The target was mitochondrial NADPH:adrenodoxin oxidoreductase from Rhabditida, identified by orthology to a C. elegans protein and possibly represented here by a single domain.

Target sequence: MFELNSERLSLYCNVCLGRDVTYDELCKDYDAVVLAYGARRQKRLQIPNIQSKNVFSGGDFVSWYNAVPNMKAPNLDSNRAVIIGVGNVALDCCRILLSANSDRIIKSDMPTDILEHLSKSRINHVTIIGRRGPL

Starting minibinder: NEEEELSDEEFDEETLEFLKDLFKWLKEELEEAEEEEEESPFAAMLKGNRFPMPLYYSSGRKGTVVFDPKDQTLYLYSENGELILRMSN

The predicted pose of the binder on its target:
Amino acid sequence: MFELNSERLSLYCNVCLGRDVTYDELCKDYDAVVLAYGARRQKRLQIPNIQSKNVFSGGDFVSWYNAVPNMKAPNLDSNRAVIIGVGNVALDCCRILLSANSDRIIKSDMPTDILEHLSKSRINHVTIIGRRGPL
Amino acid sequence: NEEEELSDEEFDEETLEFLKDLFKWLKEELEEAEEEEEESPFAAMLKGNRFPMPLYYSSGRKGTVVFDPKDQTLYLYSENGELILRMSN
């Protein structure tokens, strides 16, 4: 038995979306849902109302904290976020969510409104879901 | 010194690639944390303690991914505590 000091990150492997878990179930169980398969794969997911709540593409989340105009801020006033994908964008999103209150982020060149939003984050757990192929 | 497979467990290549990317990211975060003037809570966690991350398979199997900053090594343990995978420099 090994000692566990923190449970801030959980990994799910070989998940078949639509069979093992549905998109609706993820939106019910998590307060922020990040789709991080890259732009080409996200077009094929065809998820309706992707902008209706805290459902963001990983690219949109990256664009938001890089202050691209007219990007919707995610609701970070909750505990659990899930990231669907395992690429560079997924890890970038994971880093920001887990480090939102770090001195590195606070002292960064991010605009003050972005930093203020991140500082109010209550996200304390990130789940990363690695997909198994198409259905 | 990139990885050692100590037991036969079923991985797809995408999952293994993710674990390699995660390992690289955690090493980079540890190096950056050592350069910080004021230590963030995340940096303190990486520098002082093993960093466990529960791993769940769709089959219902469970494991734990552990990053150990002392030897900069990533370990994967089965639900029963058996070492499945070890990645080191």

All structures and changes in binding described here were computed, and none was checked by experiment.

The first variant changed binder Glu14 to Gln and was expected to bind about as well as the starting design, which remained the current lead. Glutamate had rested against target Val86, whereas glutamine lay against Arg132 and hydrogen-bonded to the Gly133 backbone. Elsewhere, binder Ser58 lost its backbone hydrogen bond with target Cys13, so gains and losses may have cancelled.

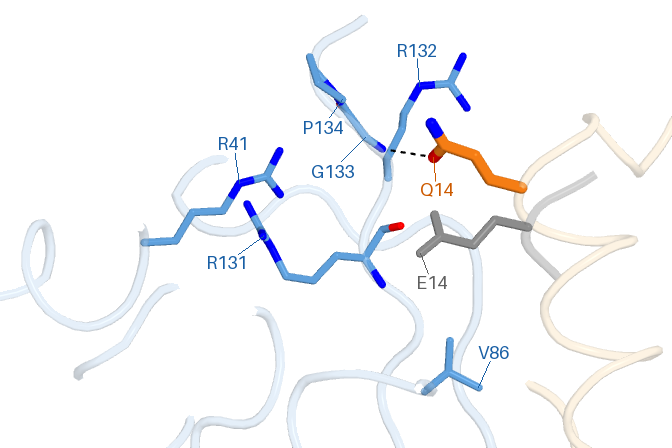
Binder Glu14 to Gln near target Val86, Arg132 and Gly133, with the old side chain gray, the new one orange and target residues blue. These views use one predicted model apiece and draw its polar contacts as dashes; the discussion ignores those that don't recur across predictions.

Met45 to Glu, in the binder's second helix, was superior by the score. Methionine had simply leaned on target Arg8; glutamate kept that contact and added a salt bridge. Pairing the arginine's charge probably outweighed the loss of the bridge between binder Glu32 and target Arg104. This variant became the current lead.

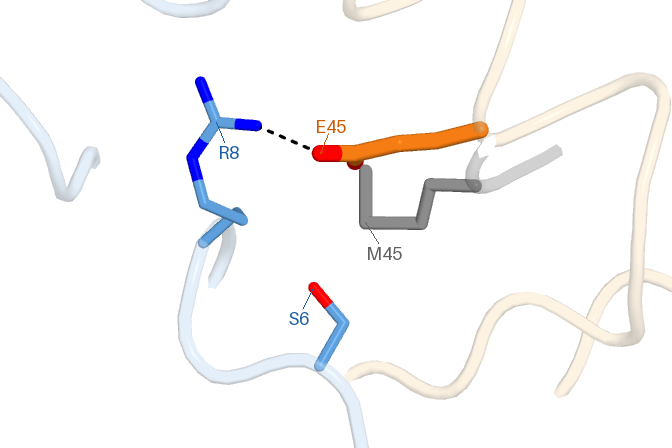
Binder Met45 to Glu, with target Ser6 and Arg8.

Pro54 to Glu was expected to give a weaker binder. This position lies in the binder's second strand, which paired with a target strand. Glutamate preserved the backbone hydrogen bond with target Leu11 but lost proline's contact with Ser10, and binder Asp12 no longer bonded to target Asn14. Proline's compact, rigid ring may have suited the site better.

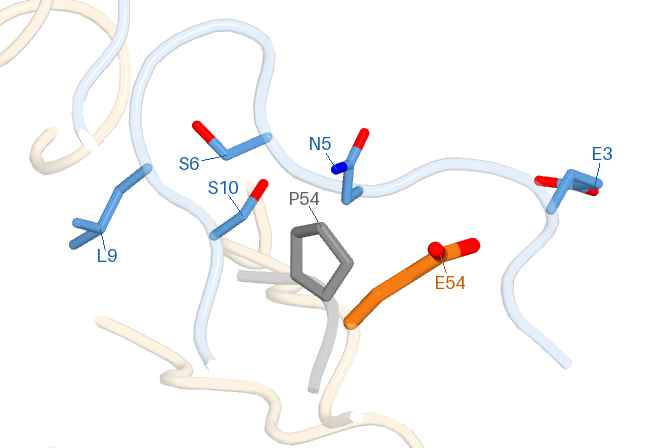
Binder Pro54 to Glu, with target Ser6, Leu9 and Ser10.

Trp25 to Phe, in the first helix, left the score essentially level and was not retained. Tryptophan had covered target Leu91, Cys94 and Arg95, and phenylalanine still reached Leu91 and Arg95. A smaller aromatic ring apparently supplied enough nonpolar surface against this target helix.

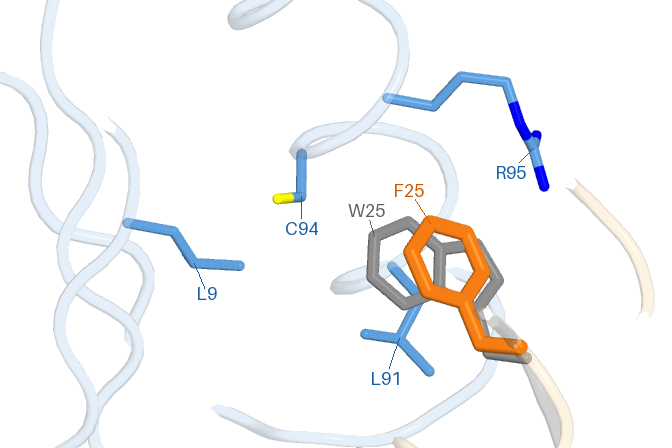
Binder Trp25 to Phe, with target Leu91, Cys94 and Arg95.

One helical turn along, Glu29 to Tyr proved inferior by the score. Tyrosine still lay against target Arg95 but could not reproduce glutamate's salt bridge, and binder Phe51 lost touch with target Leu9. The arginine seemed to favor a countercharge over contact alone.

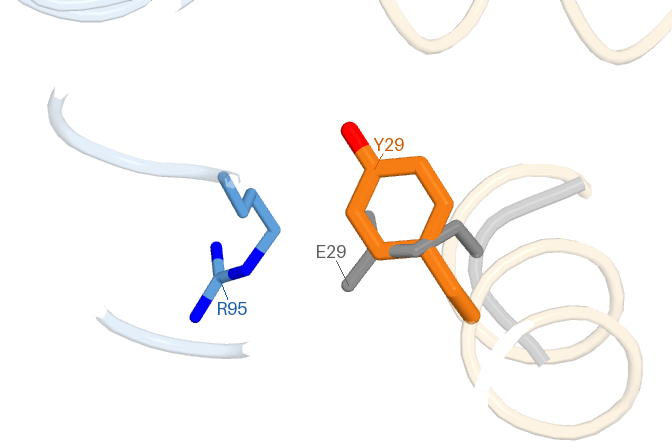
Binder Glu29 to Tyr, with target Arg95.

With Pro52 to His, in the second strand, predicted binding was about the same, and the current lead stood. Proline had touched target Asn5 and Ser6, while histidine found no lasting partner. The binder shifted, with Phe18, for example, trading target Cys13 for Leu91. Such exchanges may have compensated for the missing proline contacts.

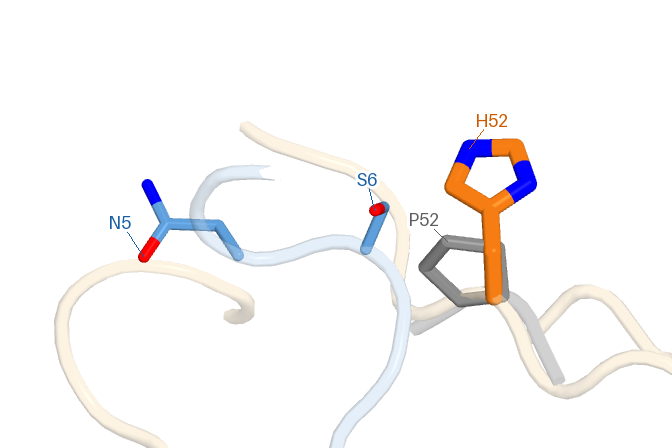
Binder Pro52 to His, with target Asn5 and Ser6.

Met53 to Arg was expected to be a much weaker binder, and the complex could not be modelled reliably. Methionine had nestled against Leu9 and Leu11 on the target strand. These leucines offer nothing to offset a charge, so placing arginine against them was probably costly.

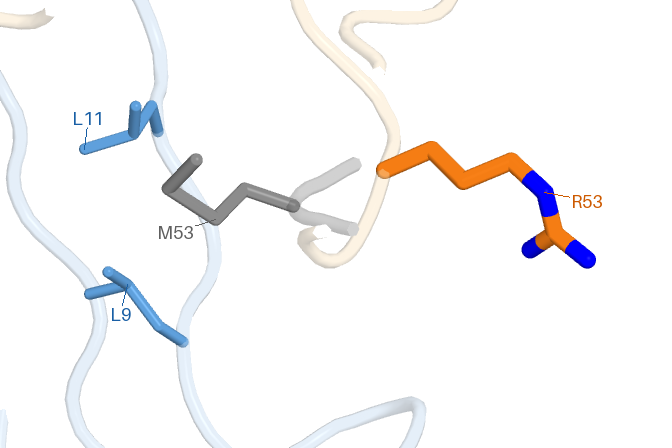
Binder Met53 to Arg, with target Leu9 and Leu11.

Glu45 to Lys was far inferior by the score and yielded no dependable binding arrangement. The substitution put a positive charge where glutamate had formed a salt bridge with target Arg8. The preference at this position thus ran from acidic through neutral to basic, as attraction and repulsion by the arginine would suggest.

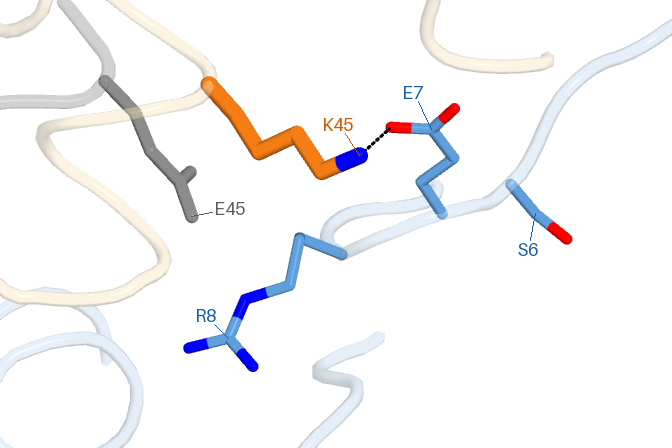
Binder Glu45 to Lys, with target Ser6, Glu7 and Arg8.

A much weaker binder was also expected from Pro54 to Phe. Proline had fitted against target Ser10 while its backbone bonded to Leu11, but with phenylalanine the binder's placement became uncertain. The large ring may have crowded the paired strands, although bulk would not readily explain the earlier result with glutamate.

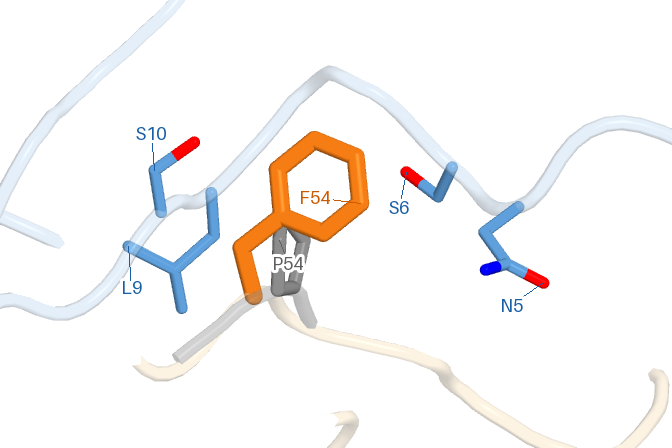
Binder Pro54 to Phe, with the variant laid onto the earlier design's pose near target Ser6, Leu9 and Ser10.

Pro54 to Val gave a variant inferior by the score. The binder moved, and valine met target Leu4 in place of Ser10 and Leu11. Binder Glu45 gained hydrogen bonds to the target's nearby loop but surrendered its salt bridge with Arg8. Since even a small nonpolar replacement fell short, proline's particular shape or backbone restraint probably mattered.

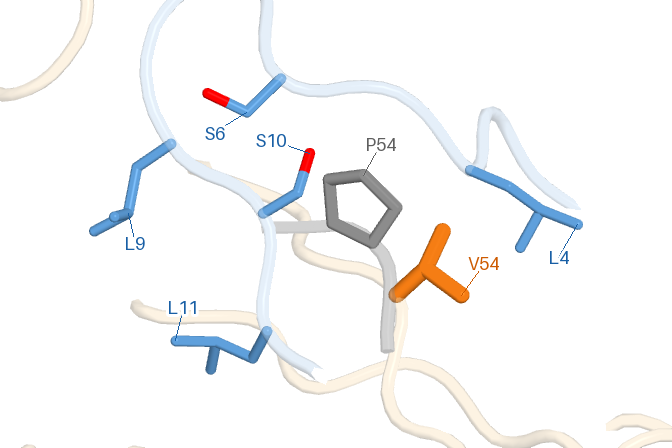
Binder Pro54 to Val, with target Leu4, Ser10 and Leu11.

Glu38 to Phe, in the loop after the first helix, made no appreciable difference to predicted binding and was set aside. Glutamate had only grazed target Ile105, and phenylalanine made no persistent contact. There was apparently little here to lose, and no pocket that the ring could use.

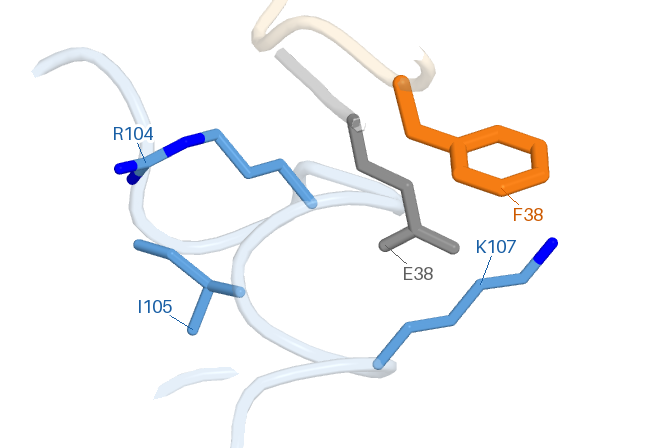
Binder Glu38 to Phe, with target Arg104, Ile105 and Lys107.

The variant combining Pro54 to Asp with Tyr57 to Lys was expected to be a weaker binder. Aspartate hydrogen-bonded to target Asn5 in place of proline's contacts with Ser10 and Leu11, and lysine lay against Asn14 where tyrosine had brushed Cys13. The binder shifted, and its Tyr56 lost a backbone bond with target Leu11. Disturbed strand pairing was a plausible cause, though the effects of the two substitutions could not be separated.

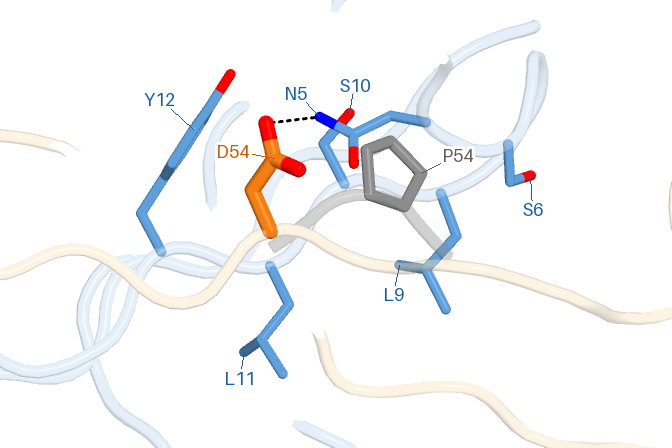
Binder Pro54 to Asp, with target Asn5, Ser10 and Leu11.

Thr15 to Ile, early in the first helix, was inferior by the score. Both side chains touched target Cys13, but the binder settled differently: its Phe18 left Cys13, its Leu22 left Leu11, and its Asp12 stopped bonding to Asn14. The larger side chain may have nudged the helix away from the target strand.

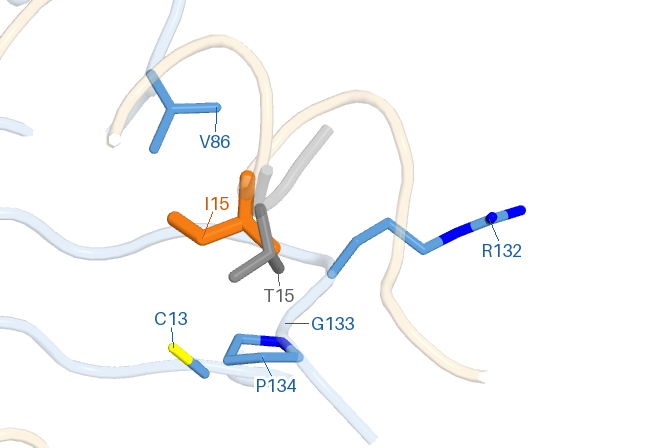
Binder Thr15 to Ile near target Cys13 and Val86, with the old binder laid onto the new pose.

For Leu22 to Arg, much weaker binding was expected, and no trustworthy model of the complex emerged. Leucine had projected from the first helix onto target Leu11. As at binder position 53, the likely difficulty was a charged group entering the nonpolar heart of the interface.

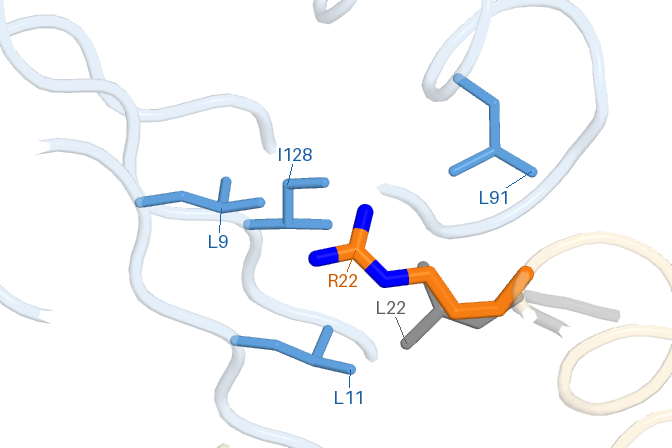
Binder Leu22 to Arg, with target Leu9, Leu11, Leu91 and Ile128.

Trp25 to Gln together with Phe51 to Tyr was far inferior by the score, leaving the binding mode unresolved. Tryptophan had lain across target Leu91, Cys94 and Arg95, and Phe51, in the second strand, against Leu9. Both substitutions added polarity at largely nonpolar contacts. Losing the aromatic ring at position 25 would fit the earlier tolerance of phenylalanine, but the tyrosine's new hydroxyl could also have been responsible.

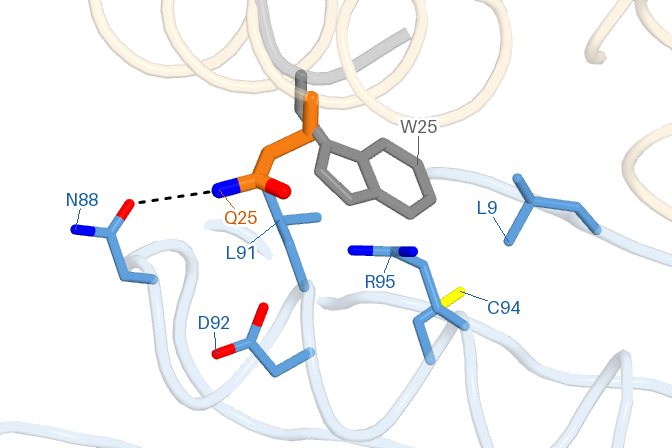
Binder Trp25 to Gln, with target Leu9, Leu91, Cys94 and Arg95.

Pro41 to Ala, in the second helix, was expected to be a stronger binder and became the current lead. Proline had contacted target Ser99 and Arg104, whereas alanine merely skimmed Arg8, so its own contacts did not explain the gain. New hydrogen bonds joined the backbones of binder Glu38 and target Asp103, and linked binder Trp25 to the Leu91 backbone, while binder Asp12 lost its bond to Asn14. Removing proline may have let the preceding loop settle against the target.

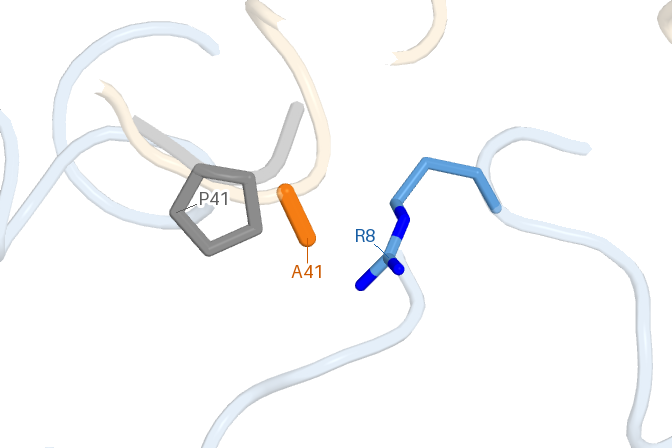
Binder Pro41 to Ala near target Arg8, with the old binder laid onto the new pose.

Leu22 to Ile combined with Leu55 to Phe was superior by the score, and both were carried forward. Isoleucine kept the contact with target Leu11, and phenylalanine, in the second strand, kept those with Leu11 and Cys13. Binder Thr15 gained a hydrogen bond to target Asn14, Phe18 reached Gly130, and Trp25 reached Leu9, although Trp25 and Ser58 lost hydrogen bonds to the target backbone. The reshaped nonpolar cluster probably fitted better, but neither substitution could be credited alone.

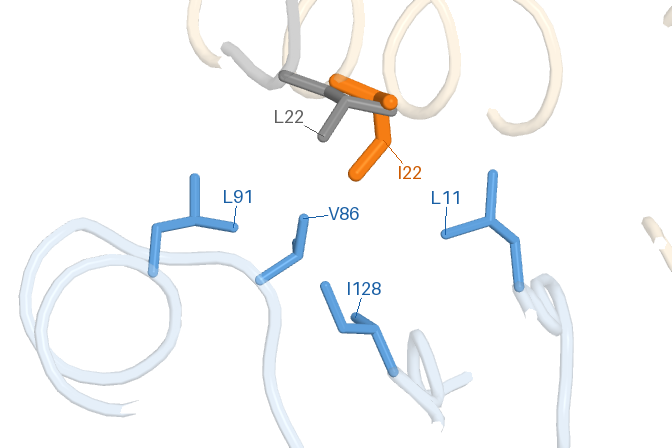
Binder Leu22 to Ile, with target Leu11, Val86, Leu91 and Ile128.

Glu38 to Thr was roughly equivalent by the score and was not adopted. In the current lead, Glu38 had hydrogen-bonded to target Asp103 through its backbone, while threonine made only glancing contact. The indifference to this loss suggested that those bonds were not essential.

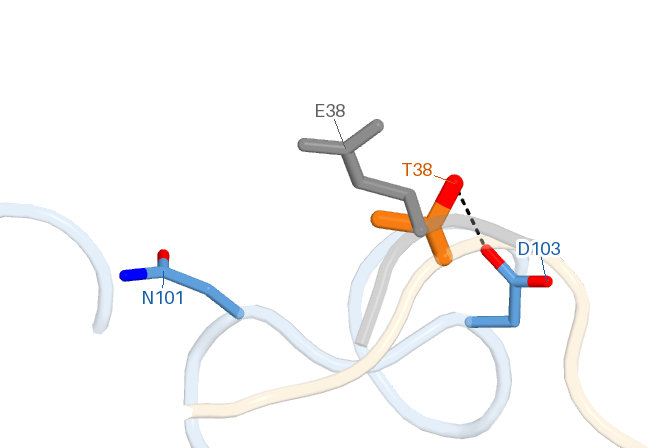
Binder Glu38 to Thr, with target Asn101 and Asp103.

The best design overall therefore carried Leu22 to Ile, Pro41 to Ala, Met45 to Glu and Leu55 to Phe. It was expected to be a much stronger binder than the starting design, and its interface was modelled with confidence.

Final sequence: NEEEELSDEEFDEETLEFLKDIFKWLKEELEEAEEEEEESAFAAELKGNRFPMPFYYSSGRKGTVVFDPKDQTLYLYSENGELILRMSN

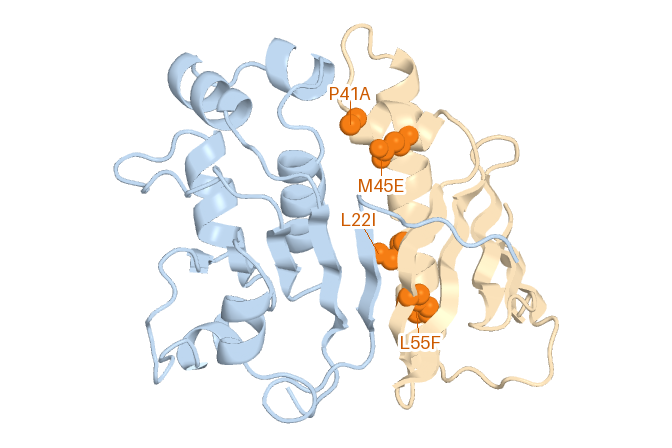
The final complex, with the target pale blue, the binder pale orange and the side chains that differ from the start as orange spheres.

The predictions favored a nonpolar core centered on target Leu9, Leu11 and Cys13 and extending to Val86, Leu91 and Ile128. Binder Phe18, Ile22, Trp25, Phe51, Met53 and Phe55 covered this surface, with either tryptophan or phenylalanine serving at position 25. Alongside the core, the backbones of binder Pro54 and Tyr56 paired with the target strand, and proline was preferred to every replacement tried at position 54.

At the rim, the predictions favored acidic side chains facing target arginines, namely binder Glu45 for Arg8 and Glu29 for Arg95. They also preferred alanine to proline at binder position 41 and threonine to isoleucine at 15, while positions 14, 38 and 52 tolerated the substitutions tried. They argued most strongly against a positive charge at 22, 45 or 53, a bulky ring at 54, and added polarity at 25 and 51 together.